Interviewer: The target is Gem-associated protein 7 from Papilionoidea: MKSESNDDQLSSKQDARAKLRESFLKAVNSLHGESCSIFTYEQSKLTGTFSSWKPDGSEVLIHDMKTPANIVMTSALLRTPDILAIQFDNPVVLKI

The starting antibody Fv, with its heavy (HC) and light (LC) chains each numbered sequentially, is: VH: EVQLVQSGAEVKKPGSSVKVSCKASGGTFSKYNISWVRQAPGQGLEWMGVIRLSLGSIDYAQKFQGRVTITADESTSTAYMELSSLRSEDTAVYYCARMLLKDRTLFIDYWGQGTLVTVSS VL: NFMLTQPHSVSESPGKTVTISCTRSSGGDGELVVQWYQQRPGSAPTTVIYRNSNRPSGVPDRFSGSIDSSSNSASLTISGLKTEDEADYYCQSFDVPNLAHVFGGGTKLTVL

Folding the sequences together gives this model.
Amino acid sequence: MKSESNDDQLSSKQDARAKLRESFLKAVNSLHGESCSIFTYEQSKLTGTFSSWKPDGSEVLIHDMKTPANIVMTSALLRTPDILAIQFDNPVVLKI
Amino acid sequence: EVQLVQSGAEVKKPGSSVKVSCKASGGTFSKYNISWVRQAPGQGLEWMGVIRLSLGSIDYAQKFQGRVTITADESTSTAYMELSSLRSEDTAVYYCARMLLKDRTLFIDYWGQGTLVTVSS
Amino acid sequence: NFMLTQPHSVSESPGKTVTISCTRSSGGDGELVVQWYQQRPGSAPTTVIYRNSNRPSGVPDRFSGSIDSSSNSASLTISGLKTEDEADYYCQSFDVPNLAHVFGGGTKLTVL
Repeated sequence: MKSESNDDQLSSKQDARAKLRESFLKAVNSLHGESCSIFTYEQSKLTGTFSSWKPDGSEVLIHDMKTPANIVMTSALLRTPDILAIQFDNPVVLKI
Repeated sequence: EVQLVQSGAEVKKPGSSVKVSCKASGGTFSKYNISWVRQAPGQGLEWMGVIRLSLGSIDYAQKFQGRVTITADESTSTAYMELSSLRSEDTAVYYCARMLLKDRTLFIDYWGQGTLVTVSS
Repeated sequence: NFMLTQPHSVSESPGKTVTISCTRSSGGDGELVVQWYQQRPGSAPTTVIYRNSNRPSGVPDRFSGSIDSSSNSASLTISGLKTEDEADYYCQSFDVPNLAHVFGGGTKLTVL
């Protein structure tokens, strides 16, 4: 008798996590073009237009990003580990 | 070793201003985050604002917006806090404090000795 | 905007354990991240806990911190109480949308 039920349960849990991540990324895509504020762990506030979250979750693309020093960057990639929170300015409707 | 040495005690009249200095030694001043925190007699700690030298940004607590000005002089490694339109309830010990970013948390790791400001007629 | 609420005072005997609570009001959102500061009489505060449970170098391991997300609260626990632990203790957290640091009202620890 083969002891494969633990391997099947682990694989099923990995599939569930992948599906949840895919659903999250689909929902986040509906936020493309929305105005947002990005708060960093250095306690700075950046503002801009949300474009996309990289498929591997590592980086967030922001357009027209304004720094606390009032410098505007047409396009900026922010590393996800540096981001404390992203707050969207308007009520959002997620398309699933 | 980081040290923060503040200016001496001051006695001020209502309606005037006070400017407290905080001289830093040890470390690289241009990378410091300096908060100002006050404590009225027998009361708790109250955050007033922060200057983030590496980012070039300043934030003030809403309560003090318009009355407090935080500045720094990198050539002397000194931060300053100026509080205007003083009232008797501004009598407090004023601390400068360096904030360290560690483990994704910005927290105070060194405190100045405090500066007593007394506002009385 | 949120507030941090601490008991006004706690007391316990030397050698015993005390826990000081810090509760964030309903106006606070997101992960609760709390620092703890000790202030002995006549002295500037010092840091005993950062990011809920981390001890800075030089802080004894009898100081520990924890979070209870369900009650939106933090706790500072001091075991093996010593008379030098008699001090005021403040919790502190960051109000992200307002870019502001918030202190609790402080707790006076008496070691009897």

Designer: All structures and binding effects here are computed predictions, not experimental measurements.

Interviewer: HC R52, in CDR-H2, lies against target Q43 and hydrogen-bonds to its backbone. If I drop HC R52→L, am I missing a better binder?

Designer: No, drop it; predicted binding declines sharply. The mutant cannot be placed reliably on the target, so its contacts are unknown. Leucine's side chain cannot donate a hydrogen bond, which may explain the loss.

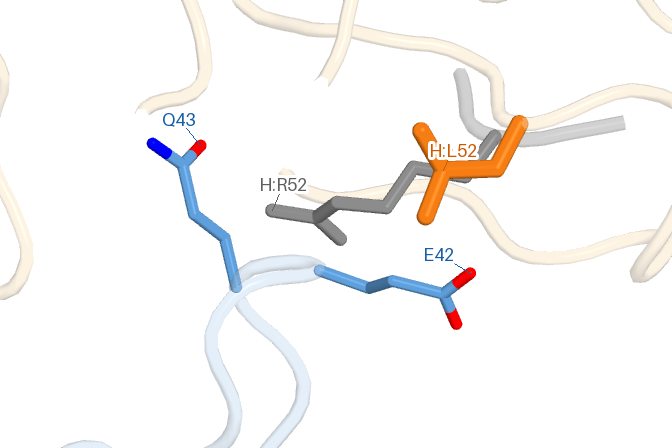
HC R52→L laid onto the earlier pose near target E42 and Q43, with the old side chain gray, the new one orange and target residues blue. In every panel, a dashed line is a polar contact in that particular model; the discussion ignores those that don't recur across predictions.

Interviewer: LC V96, in CDR-L3, rests on target F39 and L84. Does LC V96→I make a better binder?

Designer: No, the prediction is about the same, so valine stays. Isoleucine meets the same two residues, suggesting that this hydrophobic patch accepts an extra carbon without rewarding it.

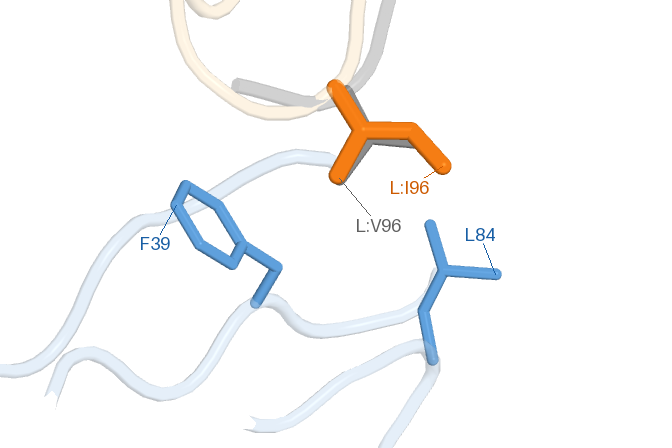
LC V96→I beside target F39 and L84.

Interviewer: LC H101, in CDR-L3, hydrogen-bonds to target Q43. Is LC H101→N predicted to improve on the working design?

Designer: Yes, an improvement, and it becomes the working design. Asparagine only grazes target Q43, so the contacts don't explain the gain. Perhaps a smaller side chain fits more easily here.

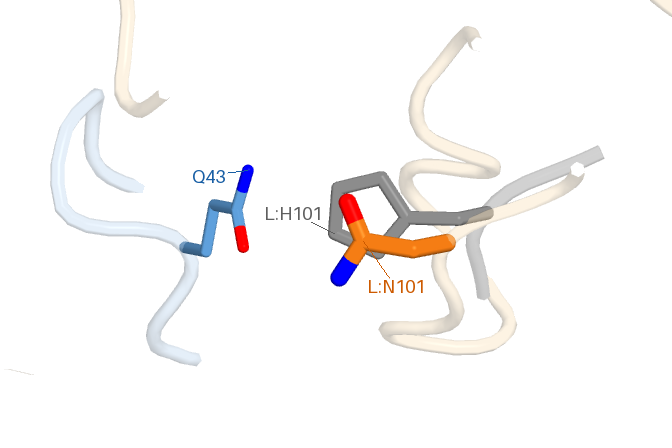
LC H101→N beside target Q43.

Interviewer: HC R52 now bonds to the backbone of both target E42 and Q43, still lying against the latter. Would skipping HC R52→K mean missing a better binder?

Designer: Yes, keep it; predicted binding improves, and it joins the working design. Lysine retains both hydrogen bonds without the packing. Taken with the leucine mutant, this suggests that a long, positively charged donor is what matters.

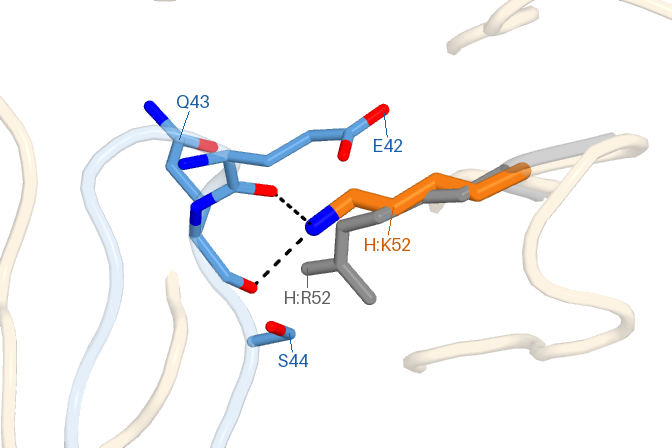
HC R52→K with target E42, Q43 and S44.

Interviewer: HC S57, in CDR-H2, touches target P68. Does HC S57→M strengthen binding?

Designer: No, it is predicted to weaken it. Methionine reaches target S44 as well as P68, but LC L99 loses target S44, and the HC L106 backbone loses its hydrogen bond to target Q43. The longer side chain may displace its neighbours.

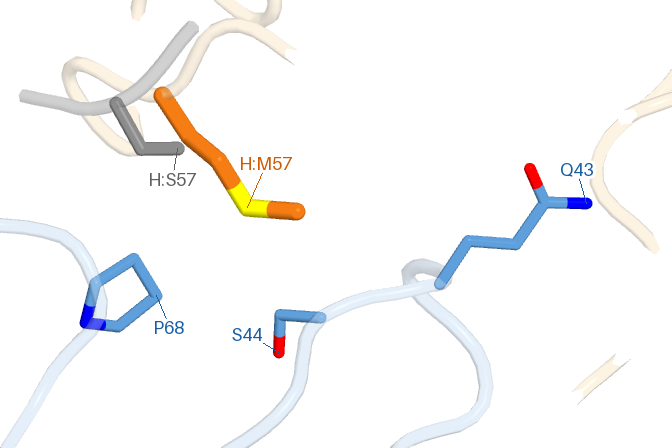
HC S57→M with target Q43, S44 and P68.

Interviewer: Besides making that backbone bond, HC L106, in CDR-H3, nestles against target Q43. Is HC L106→Q a predicted improvement?

Designer: No, a step backward. Glutamine still lies against target Q43 and gains a bond to the target E42 backbone, but HC K52 loses its own bond there. The backbone bond to target Q43 also goes, as does LC L99's contact with target S44. The new donor seems to compete with the lysine.

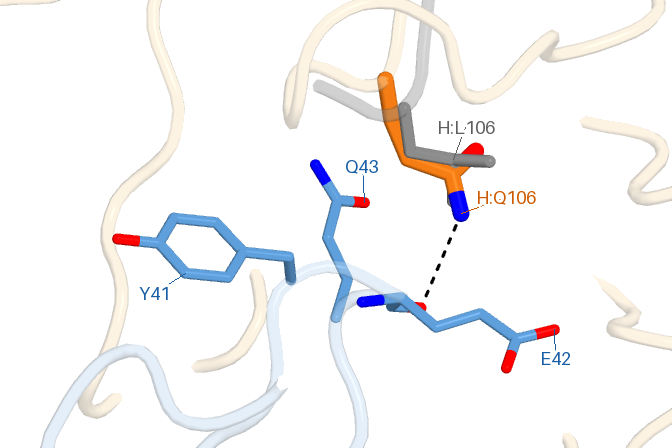
HC L106→Q with target Y41, E42 and Q43.

Interviewer: HC G56, in CDR-H2, just brushes target A69. Would I miss a gain by leaving out HC G56→A?

Designer: No, modelled binding is about the same, and glycine stays. Alanine's contact with target A69 is equally faint, so the methyl apparently adds little.

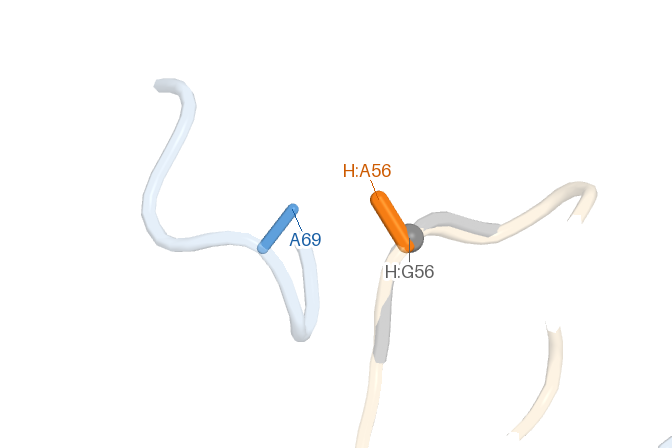
HC G56→A beside target A69.

Interviewer: HC R104, in CDR-H3, lies against target Y41 and P81 and hydrogen-bonds to the latter's backbone. Does HC R104→L make the binder better?

Designer: No, a worse one in the prediction. Leucine keeps target Y41 but loses both interactions with target P81, probably because it lacks arginine's reach and donor groups.

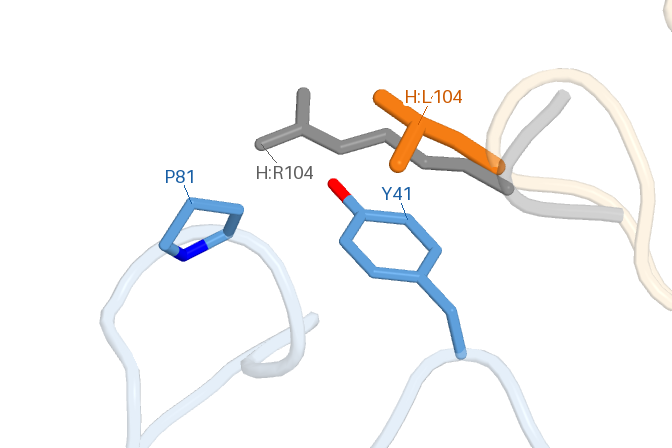
HC R104→L with target Y41 and P81.

Interviewer: LC F94, in CDR-L3, presses against target Q43. Is LC F94→S expected to beat the working design?

Designer: No, it is a large step backward. Serine hydrogen-bonds to target Q43, but the ring's packing disappears, along with HC L106's backbone bond to that glutamine. The ring may hold the glutamine in position for its other partners.

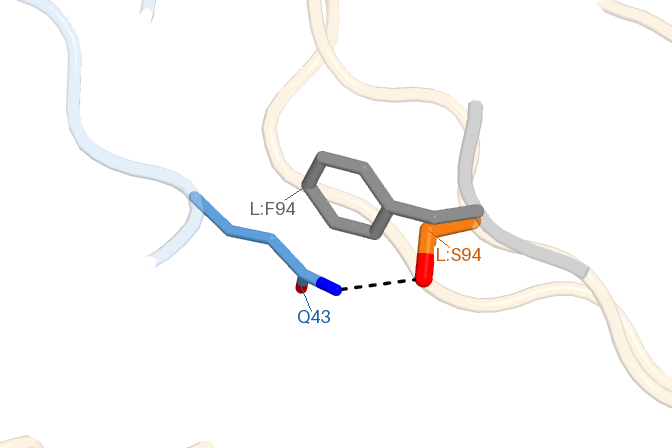
LC F94→S beside target Q43.

Interviewer: LC N101 has only a glancing contact with target Q43. If I set aside LC N101→H, do I lose a better binder?

Designer: No, drop it; computed binding declines. Histidine restores the hydrogen bond to target Q43, yet asparagine is again preferred, now with HC K52 present. The bond may not repay the cost of fitting the ring.

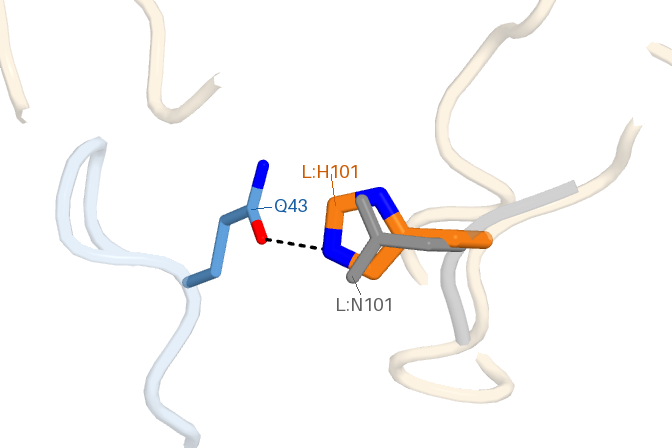
LC N101→H beside target Q43.

Interviewer: HC L106 holds target Q43 through packing and its backbone bond. Does HC L106→N improve binding?

Designer: No, it is predicted to worsen it. Asparagine keeps both interactions and bonds to the target E42 backbone, while HC K52 loses its bond there. As with glutamine, an amide here appears to take over the lysine's partner.

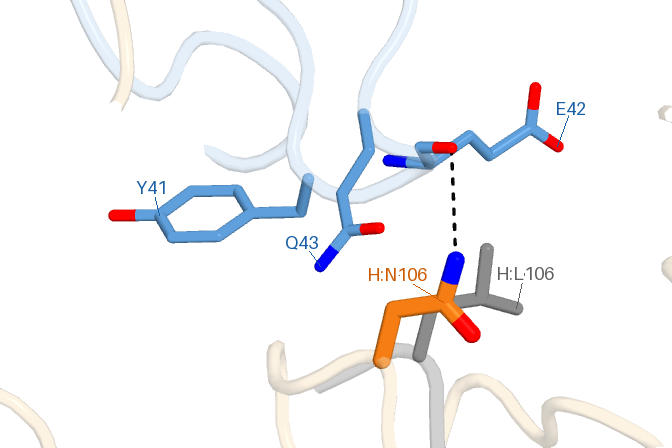
HC L106→N with target Y41, E42 and Q43.

Interviewer: For that same leucine against target Q43, is HC L106→Y predicted to be an advance?

Designer: No, a major setback. Tyrosine lies against target E42 and Q43, but the backbone bond goes, and HC K52, HC L55 and HC L101 all lose contacts with target E42. The bulky ring probably crowds them out.

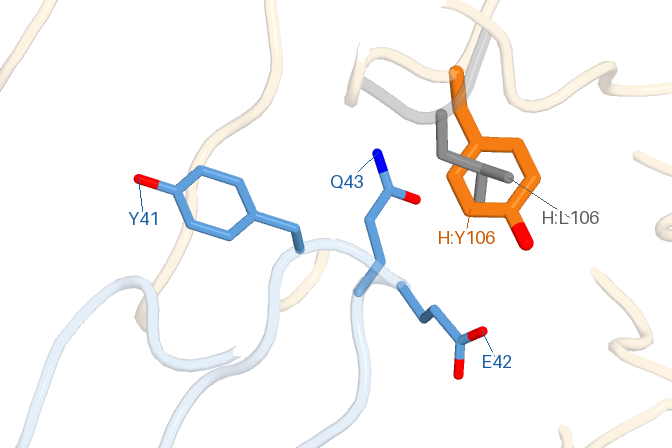
HC L106→Y with target Y41, E42 and Q43.

Interviewer: Back at LC N101, which skims target Q43, would discarding LC N101→Y cost me a better binder?

Designer: No, discard it; predicted binding falls steeply. Tyrosine both touches and hydrogen-bonds to target Q43, but HC L106's backbone bond to that residue is lost. Like histidine, it may be too large for this spot.

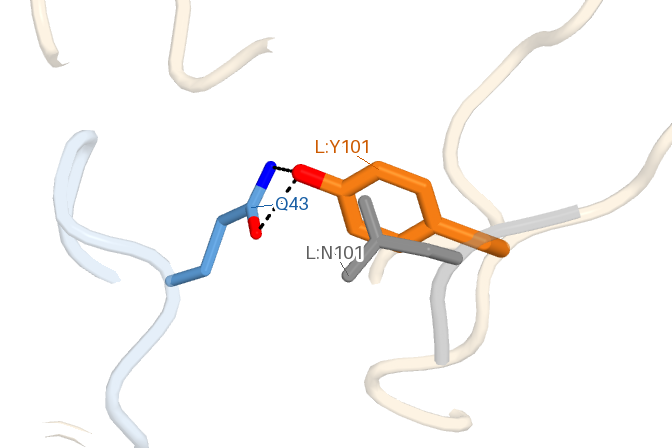
LC N101→Y beside target Q43.

Interviewer: On the other chain, HC L101, in CDR-H3, rests on target Y41 and E42. Does HC L101→H give a better binder?

Designer: No, the modelled binding is worse. Histidine keeps target E42 but loses target Y41, whose ring may be better suited by a nonpolar leucine.

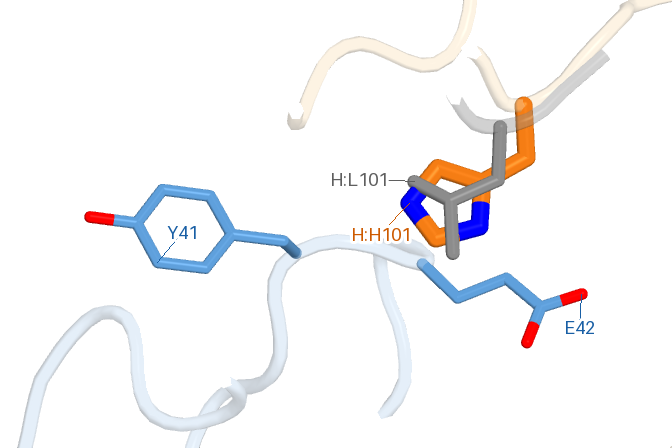
HC L101→H with target Y41 and E42.

Interviewer: LC G30, in CDR-L1, has no consistent contact with the target. Is LC G30→F predicted to improve on the working design?

Designer: Yes, an improvement, and it is carried forward. Phenylalanine only brushes target A85, and HC R104 stops packing against target P81, so the contacts don't account for the gain. Replacing a flexible glycine might steady the loop.

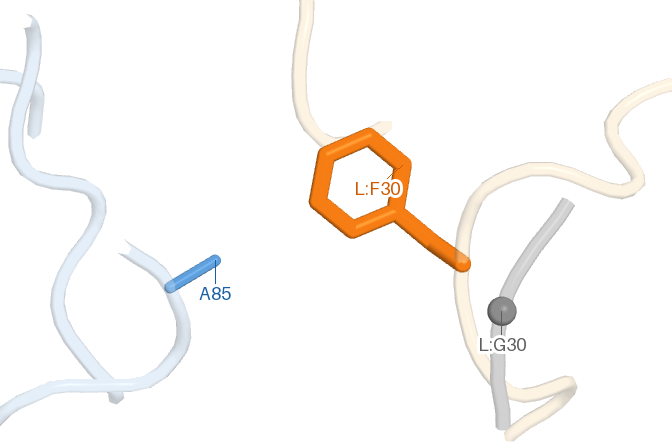
LC G30→F beside target A85.

Interviewer: Which design comes out best overall?

Designer: The one combining the mutations HC R52→K, LC H101→N and LC G30→F. It is predicted to bind far better than the start, with moderate confidence in the interface. Its sequence is: VH: EVQLVQSGAEVKKPGSSVKVSCKASGGTFSKYNISWVRQAPGQGLEWMGVIKLSLGSIDYAQKFQGRVTITADESTSTAYMELSSLRSEDTAVYYCARMLLKDRTLFIDYWGQGTLVTVSS VL: NFMLTQPHSVSESPGKTVTISCTRSSGGDFELVVQWYQQRPGSAPTTVIYRNSNRPSGVPDRFSGSIDSSSNSASLTISGLKTEDEADYYCQSFDVPNLANVFGGGTKLTVL

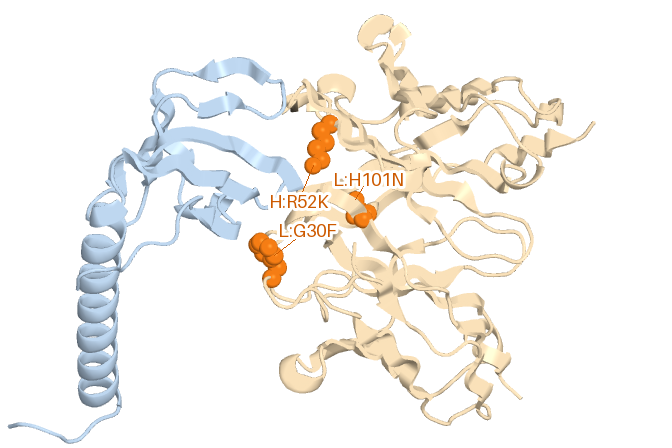
The whole final complex, with the target pale blue, the binder pale orange and side chains that differ from the start as orange spheres.

Interviewer: What does this target want from a binder?

Designer: The predictions favor a grip on the target loop from Y41 to Q43. HC K52 donates hydrogen bonds to its backbone, the LC F94 ring and HC L106 sit against target Q43, and HC L106's backbone bonds to it. Leucine is preferred over histidine at HC 101, and arginine over leucine at HC 104. Nearby, valine or isoleucine at LC 96 covers target F39 and L84. A compact asparagine at LC 101 and phenylalanine at LC 30 are also favored, for less clear reasons.

The predictions disfavor removing the donor at HC 52 or the ring at LC 94, placing amides at HC 106, and adding bulk at HC 57, HC 106 or LC 101. Around this loop, a new hydrogen bond is not expected to help when an existing one is lost in exchange.